# Designing a minibinder against a DUF4843 domain-containing protein

The target is a DUF4843 domain-containing protein.

Target sequence: MNPYHLIFILLTSCVCISCRPVEDENNHNNITFYNGTGTALYIAQDTKYPDTTITDLGVLNQPKIYKVEAYSFNYEALSLHPHDTYEMTFKGYKGNKIIPSDTLMVFVFDAEKLEKRDSHVKYSLLVRYDLSLKDLQKNNWTLTYPPTESMKTIKMWPKIR

Starting binder: MSRRERLRRVRRKFRRILESAPRISREMFAEASSEEDKAEAIIKILKMWINFYKQYRKELEKV

Computed backbone of the complex, before any changes:
Amino acid sequence: MNPYHLIFILLTSCVCISCRPVEDENNHNNITFYNGTGTALYIAQDTKYPDTTITDLGVLNQPKIYKVEAYSFNYEALSLHPHDTYEMTFKGYKGNKIIPSDTLMVFVFDAEKLEKRDSHVKYSLLVRYDLSLKDLQKNNWTLTYPPTESMKTIKMWPKIR
Amino acid sequence: MSRRERLRRVRRKFRRILESAPRISREMFAEASSEEDKAEAIIKILKMWINFYKQYRKELEKV
């Protein structure tokens, strides 16, 4: 037996680094967002639906708003604390991270209007998406602005034409 | 955390974009009705992929 054959067998055996996918279709920690416009946006999430107040922009694990540049993705702004999943948060499992109305709000703002020193943040709102878990699953945990055709069944304010 | 693990995290972060971007592209193009609107949709789709590459490269540089 040629020793090079044994070495190649060992190397090919060790080359299989393929592990199970880290995420699966039922365990999501973040929502991807795409800005399909030529201007910057800000996005935020909030769980207090039907309270649609914008004053604090409180969110799960993320009490901030995040900027998304023109024609760019964001994969961090709409996320949870490490080890939390949206699936469990919608169900009310894992303690206090409950979405009590089965609705996650995602707010999308015009960045130029929001960055001006304007006490009326509501005038910069372009859309609020009122999302169920099924809405997220249907859209493969990816949202856009403007909304895509597959997003047209999502409850929105203001309503699309 | 090792460099290999940091690379895995970056790849995982961008994997969903790779799964979603073709669908977003098809929907953008399908919504365009005129030849002018189709040309504009193609430009926006190219910008999306260019910016995806820029974002991915920027994240790799942090590793």
């Amino acid at each position: 037996m040629n020793p090079y054959h044994l070495i190649f067998i060992l190397l090919t055996s060790c080359v299989c680094i393929s592990c199970r996918p880290v995420e699966d279709e039922n365990n999501h920690n973040n929502i991807t967002f795409y800005n399909g416009t030529g201007t910057a946006l800000y996005i935020a999430q909030d769980t207090k639906y039907p309270d649609t107040t914008i004053t604090d922009l409180g969110v799960l694990n993320q009490p901030k708003i995040y900027k998304v540049e023109a024609y760019s993705f964001n994969y961090e702004a709409l996320s949870l604390h490490p080890h939390d999943t949206y699936e469990m948060t919608f169900k009310g499992y894992k303690g206090n991270k409950i979405i009590p109305s089965d609705t996650l709000m995602v707010f999308v703002f015009d960045a130029e209007k929001l960055e001006k020193r304007d006490s009326h943040v509501k005038y910069s709102l372009l859309v609020r998406y009122d999302l169920s878990l099924k809405d997220l699953q249907k859209n493969n945990w990816t949202l856009t602005y403007p909304p895509t055709e597959s997003m047209k069944t999502i409850k929105m304010w203001p309503k699309i034409r | 955390m090792s460099r290999r693990e940091r690379l895995r995290r970056v790849r995982r972060k961008f994997r969903r974009i790779l799964e979603s971007a073709p669908r977003i592209s098809r929907e953008m193009f399908a919504e365009a009705s005129s030849e002018e609107d189709k040309a504009e949709a193609i430009i926006k789709i190219l910008k999306m992929w260019i910016n995806f590459y820029k974002q991915y490269r920027k994240e790799l540089e942090k590793v």

All structures here are computed, and each change in binding is a model's judgment of the interface, not a measurement.

## The contact faces of both helices

Trial 1. What does F14T/R16K/I17L/R57I do to the starting binder?

Result: It is less likely to bind, by the model, so the start remains the current lead. Binder T14 loses the packing of F14 against target Y75. K16 still hydrogen-bonds to target N30, but gives up the bond to its backbone and the packing against N30 and W141. L17 keeps contact with target F73, and position 57 makes no lasting contact. The thinner packing may explain the decline.

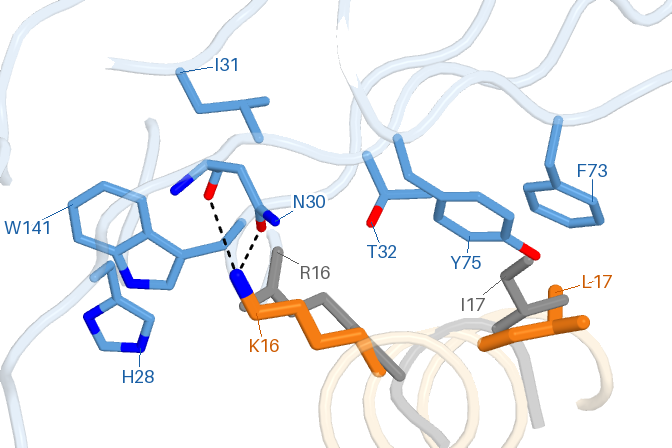
R16K and I17L near target N30, F73 and W141, with old side chains gray, new ones orange and target residues blue. In every panel, a dashed line is a polar contact in that particular model; the text goes by what most predictions agree on, which may be fewer bonds.

Trial 2. How does R12E/R16M/M48I/Q55R fare?

Result: These substitutions are expected to hurt badly, and the model cannot place the binder reliably. In the current lead, R12 forms a salt bridge with target E23, R16 bonds to target N30, M48 rests against target Y34 and F73, and Q55 bonds to the F73 backbone. Disturbing any of these could contribute.

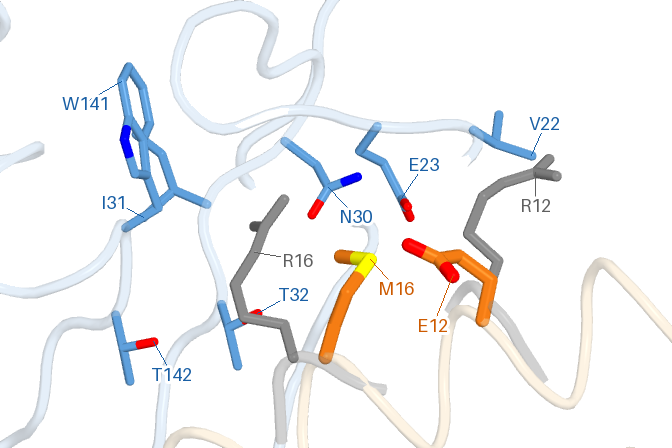
R16M and R12E laid onto the earlier pose, near target E23, N30 and W141.

Trial 3. What follows from E19A/I42R/K47L/K58E?

Result: The model finds this variant more likely to bind, and it becomes the current lead. Of the four positions, only 47 holds a steady contact, meeting target Y71 before and after. Nonpolar leucine may suit that ring better than lysine, though its effect is not isolated. Position 19 loses a faint touch with target N140, and the gain comes despite binder R16 loosening its hold on target N30 and W141.

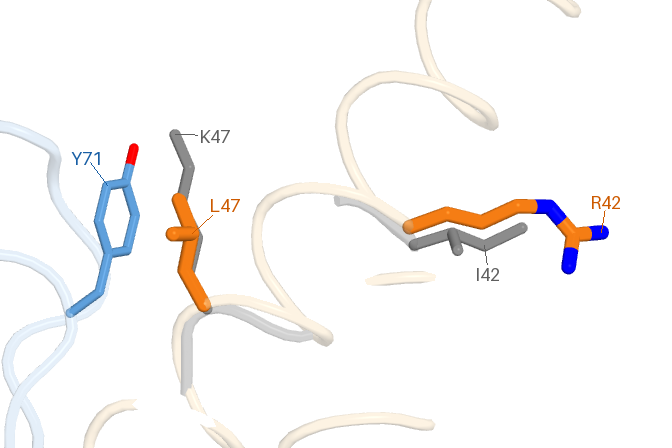
K47L and I42R, shown with target Y71.

Trial 4. What does R57I do alone?

Result: Predicted binding is about the same, and the substitution is not kept. Neither side chain at this helix 2 position engages the target, although binder N51 loses its bond to the backbone of target A70. This suggests that the decline in trial 1 comes from the other substitutions.

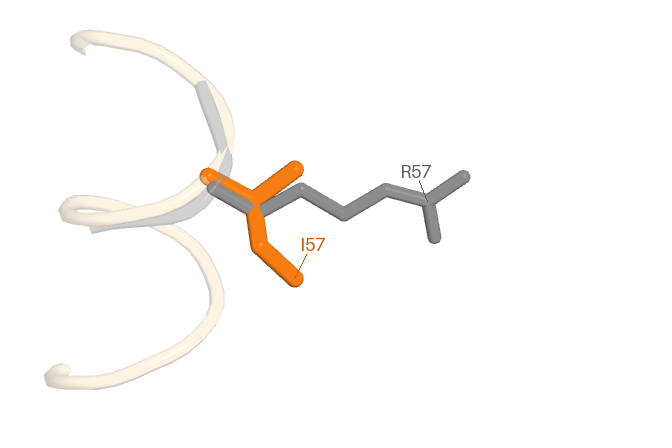
R57I, with no target residue close enough to draw.

## Polar contacts and the aromatic patch

Trial 5. How does the current lead respond to E27T?

Result: Binding becomes far less likely, by the model. Binder E27 hydrogen-bonds to target T148 and S150 and to the backbone of E149 and S150, whereas T27 only rests against T148. Binder R23 also loses its bonds to target N139 and S150. Threonine, short and uncharged, probably cannot replace a carboxylate that accepts hydrogen bonds from several directions.

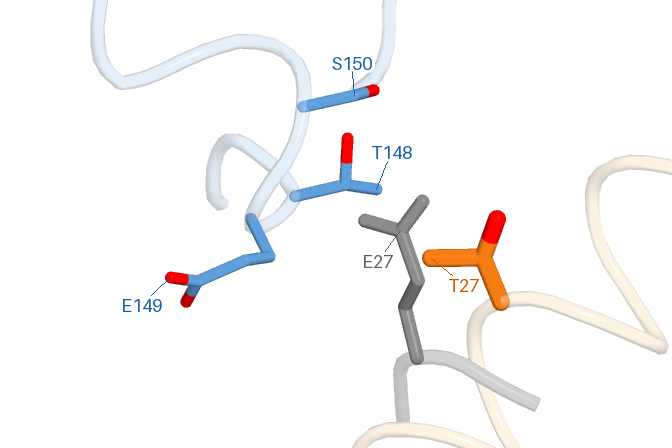
E27T beside target T148, E149 and S150.

Trial 6. What happens with F14I/N51D?

Result: The pair is expected to hurt greatly, leaving no dependable pose. Binder F14 had lain against target Y75, while N51 had bonded to the backbone of target A70 and Y71. Isoleucine lacks the aromatic ring, and aspartate cannot donate a hydrogen bond as asparagine does. Either loss could matter.

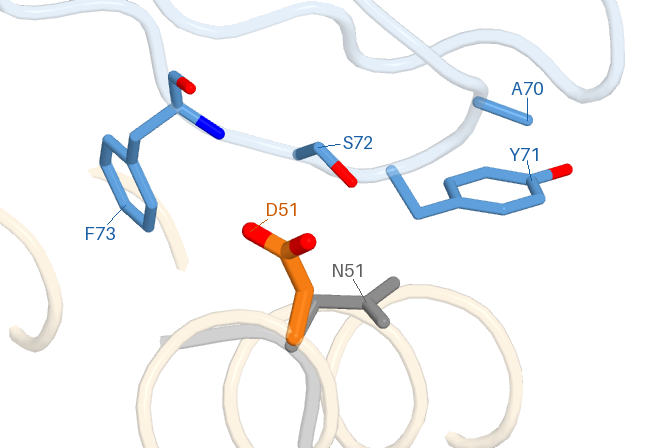
N51D laid onto the earlier pose, near target A70, Y71 and S72.

Trial 7. Does R16Q/I17A/K44V/Q55Y help or hurt?

Result: The model expects it to hurt severely, and the binder shifts position. Q16 trades a salt bridge with target E23 for bonds to T32 and the backbone of N30 and W141. The small A17 no longer reaches target T32, while V44 stays on target Y71. Y55 meets target S72 and gives up the bond to the F73 backbone. The new contacts apparently do not compensate for the old.

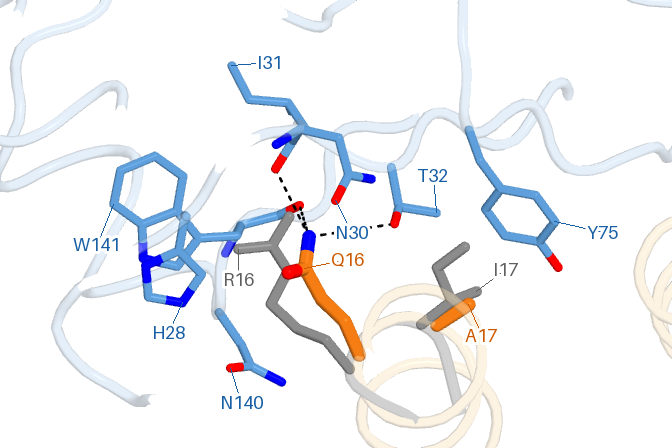
R16Q and I17A near target N30, T32 and W141, with the old binder laid onto the new pose.

Trial 8. What is the effect of F14I/R16M/M48V/Q55M?

Result: This variant is far less likely to bind, by the model, and its placement is uncertain. I14 and V48 offer less surface where the current lead meets target Y75, Y34 and F73. The methionines lack the polar groups that binder R16 and Q55 present to target E23, N30 and the F73 backbone. Packing and hydrogen bonding may both suffer.

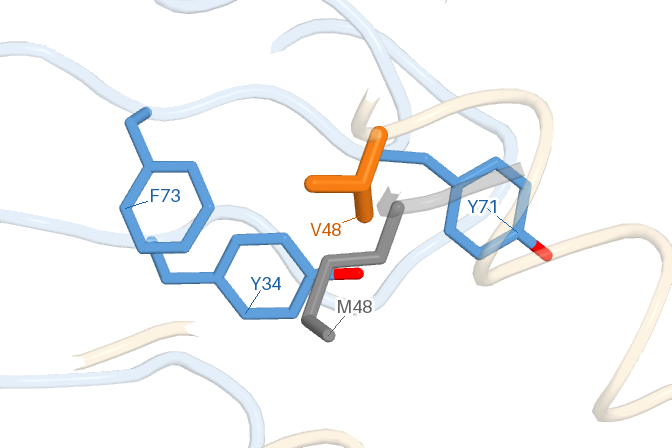
M48V beside target Y34, Y71 and F73.

Trial 9. How does I24Y/E27Y/N51M/Q55V compare with the current lead?

Result: Predicted binding falls sharply, with no trustworthy pose. Binder I24 had fitted against target Y34 and T144, where tyrosine may be too bulky. The other substitutions remove the carboxylate that bonds to target T148, E149 and S150, and the amides that bond to the target backbone at A70, Y71 and F73.

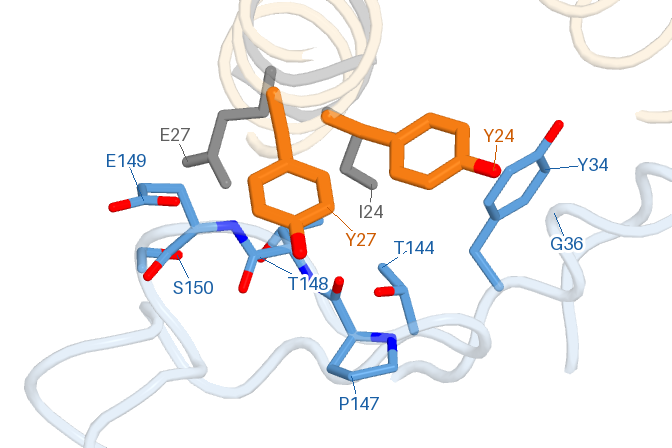
E27Y and I24Y laid onto the earlier pose, near target Y34, T144, T148 and S150.

## Helix 2 and the surroundings of target Y71

Trial 10. What does L47V change?

Result: It is expected to hurt. Valine still touches target Y71, but binder N51 and R23 lose their bonds to the backbone of target A70 and N139, respectively. Both side chains are nonpolar, so leucine's longer reach or greater preference for helices may seat the binder better.

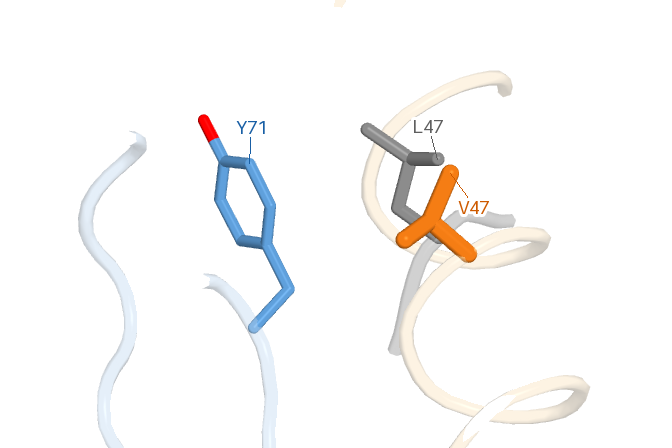
L47V next to target Y71.

Trial 11. What comes of A39E/K44R/E58K/K62E?

Result: By the model, binding is much less likely. Binder R44 lies against target Y71 as K44 did, and the other three positions have no stable contact. Binder Q55 stops packing against target F73, while R16 gains a bond to the backbone of target N30. These modest changes do not explain so large a drop.

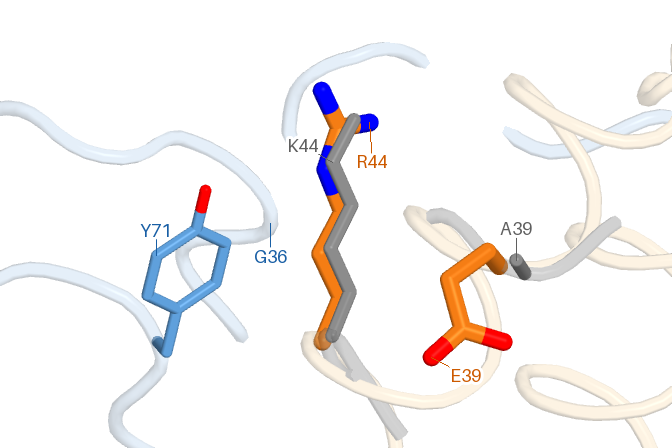
K44R and A39E, shown with target G36 and Y71.

Trial 12. How does S20H/R23N/N51V/Q55I turn out?

Result: The set is expected to do great harm, and the model settles on no clear pose. Binder S20 had bonded to target T142, and R23 to target S150 and the N139 backbone. Histidine may crowd the first site and asparagine fall short of the second. On helix 2, the V51 and I55 side chains cannot hydrogen-bond to the target backbone as the amides did.

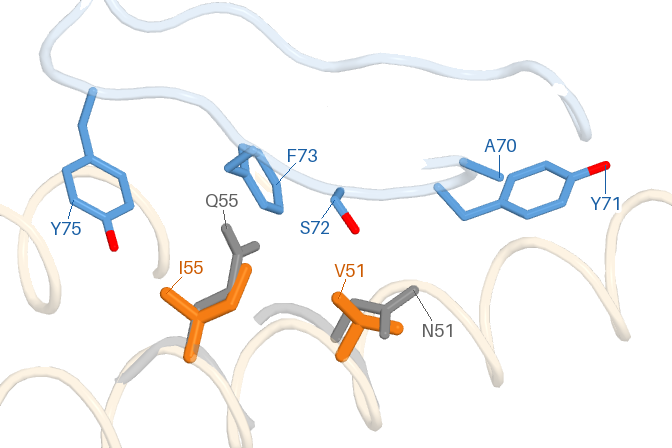
N51V and Q55I laid onto the earlier pose, near target A70, Y71 and F73.

## Around target Y75

Trial 13. What does R12Y/K13R/F14N/M48A do?

Result: It makes binding far less likely in the model, which cannot dock it with confidence. In the current lead, R12 has no lasting contact, while K13 meets target Y75 and pairs with E76. R13 preserves that charge, so the likelier cause is the nonpolar surface that F14N and M48A withdraw from target Y75, Y34 and F73.

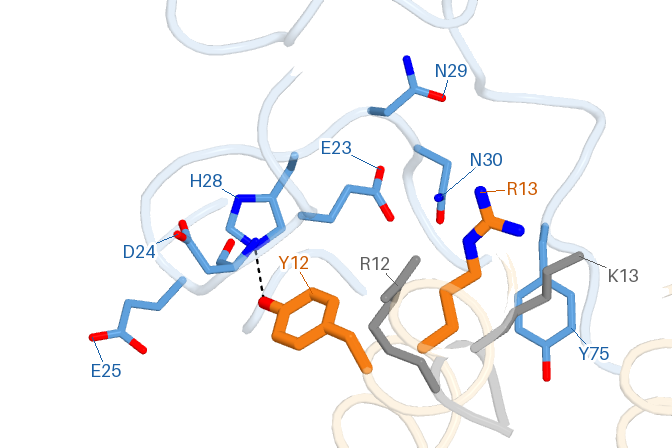
R12Y and K13R near target E23, N30 and Y75.

Trial 14. What happens with I17L/E59L?

Result: The pair is expected to hurt. Binder I17 spans target T32, F73 and Y75, but L17 meets only F73, which suggests that branching matters even at equal size. L59 merely grazes target Y75, losing the hydrogen bond and packing of E59. Removing a negative charge near target E76 apparently does not offset these losses.

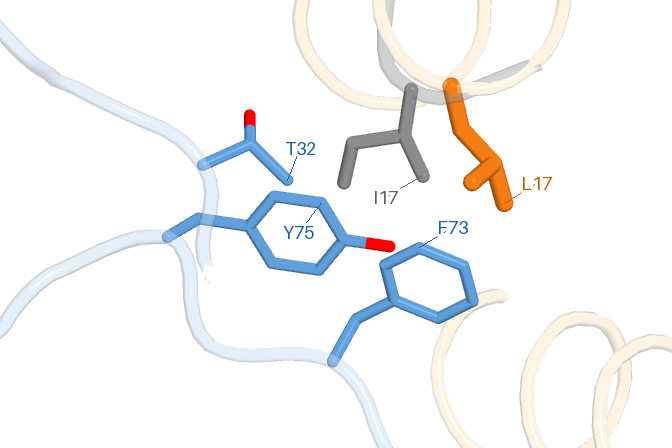
I17L beside target T32, F73 and Y75.

## Beyond the contact face

Trial 15. How does E35P fare?

Result: The variant is more likely to bind, by the model, and becomes the current lead. Neither side chain holds a target contact, so the contacts offer no explanation. Binder position 35 lies near the start of helix 2, where proline's constrained backbone may help define the first turn.

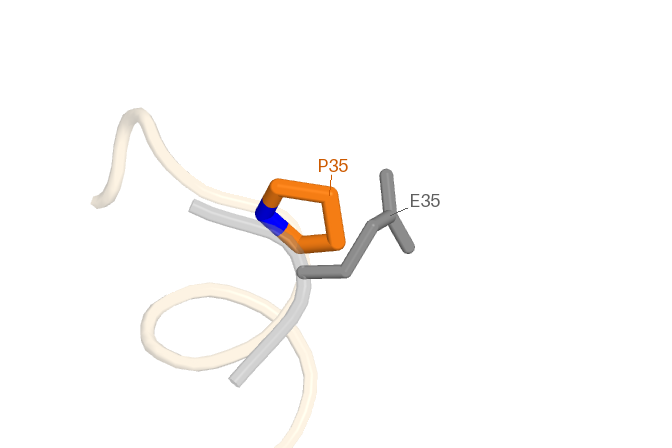
E35P, with no target residue near enough to show.

Trial 16. What follows from P22F/A39R?

Result: Together they are expected to help, and both join the current lead. Neither position steadily contacts the target before or after. Replacing a proline within helix 1 may make that helix more regular between binder S20, R23 and I24, but R39 could also be responsible.

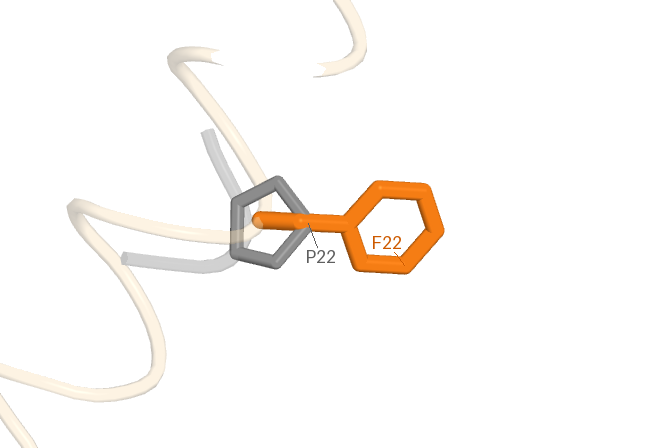
P22F, with no target residue within drawing range.

## The rim and center of the interface

Trial 17. Does L47M/Q55M/E59I/K62R help or hurt?

Result: It is expected to hurt a great deal. Packing persists, with M47 on target Y71, M55 on target F73 and Y75, and I59 on Y75, while position 62 stays unengaged. However, positions 55 and 59 lose their hydrogen bonds to the F73 backbone and Y75. Binder E27 and E31 also lose bonds to target S150 and E149, although R16 gains others. Packing alone seems insufficient here.

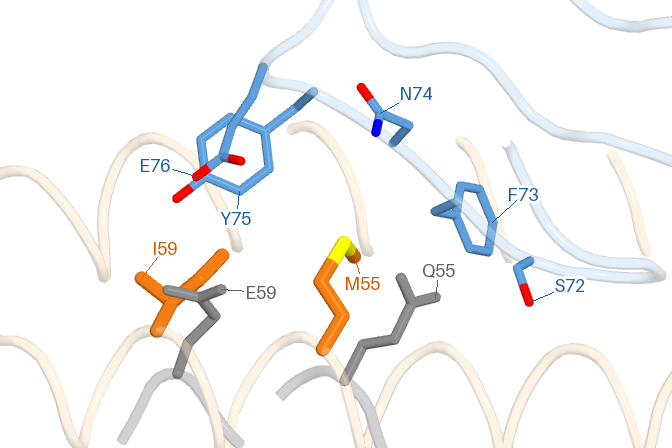
Q55M and E59I near target F73, Y75 and E76.

Trial 18. What does R16M do by itself?

Result: Binding is about equally likely, by the model, and the current lead keeps R16. Methionine only brushes target E23, giving up the salt bridge there and the bond to the backbone of target N30. Those contacts appear dispensable, which points to the other substitutions in trials 2 and 8, though those begin from earlier designs.

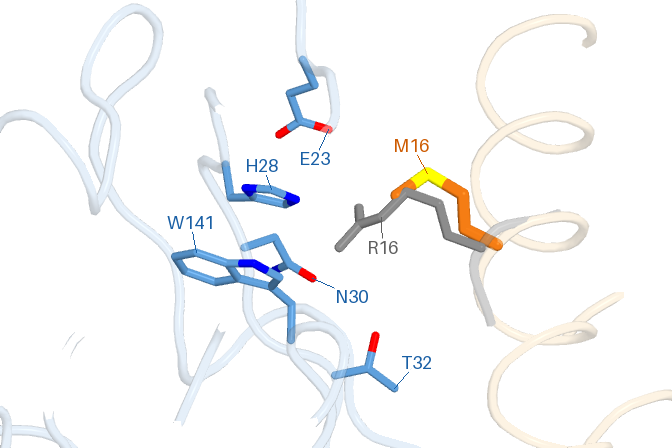
R16M near target E23, N30 and W141.

Trial 19. What is the effect of I17Q/I24W?

Result: The model rates binding far less likely and finds no reliable arrangement. Q17 puts a polar amide where isoleucine had nestled among target T32, F73 and Y75. W24 brings a large ring system to the site against target Y34 and T144. Polarity, crowding or both may be the cause.

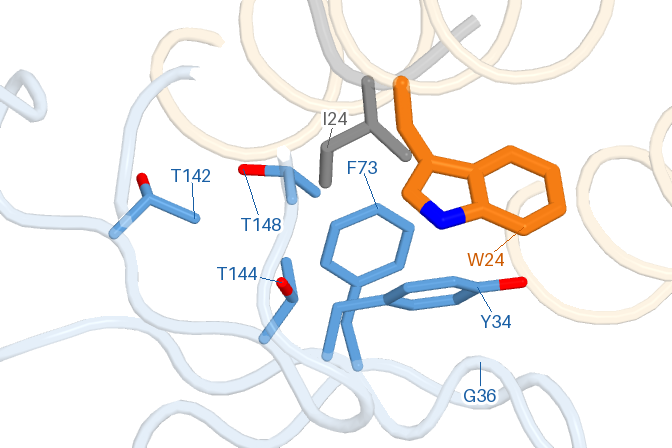
I24W near target Y34, F73 and T144.

## What this target wants from a binder

The best design is the current lead from trial 16, carrying E19A/P22F/E35P/A39R/I42R/K47L/K58E. By the model, it is far more likely to bind than the start, and its interface is predicted with confidence.

Final binder: MSRRERLRRVRRKFRRILASAFRISREMFAEASSPEDKREARIKILLMWINFYKQYREELEKV

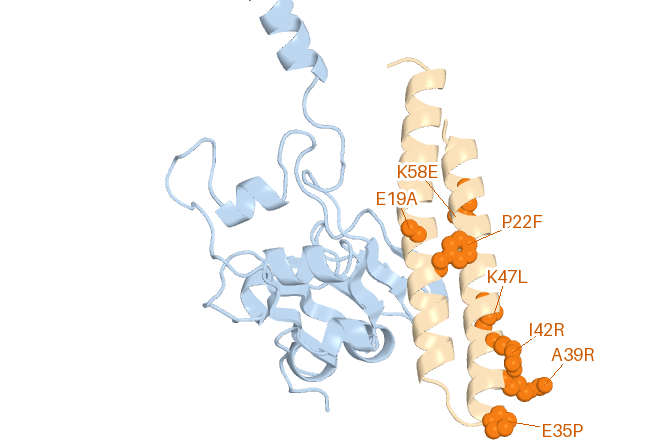
The final complex, with the target pale blue, the binder pale orange and side chains that differ from the start as orange spheres.

The predictions favor closely fitted nonpolar side chains against the target's aromatic residues: binder F14 on Y75, I17 among T32, F73 and Y75, I24 on Y34, L47 on Y71, and M48 and F52 on F73. Leucine is preferred to valine at 47. The evidence for 14, 17, 24 and 48 comes only from combined substitutions, and F52 is untested.

They also favor hydrogen bonds around that patch. The clearest case is binder E27, whose carboxylate reaches target T148, E149 and S150. The amides of binder N51 and Q55 engage the target backbone at Y71 and F73, and every variant replacing either is predicted to be far worse, though always alongside other changes.

The model's preferences argue against shortening E27, making those amides nonpolar, or changing the size, shape or polarity of the central packing residues. Binder position 16 tolerates methionine despite losing a salt bridge. Most substitutions carried forward lie off the contact face, so the predictions favor preserving the interface while adjusting the helices that present it.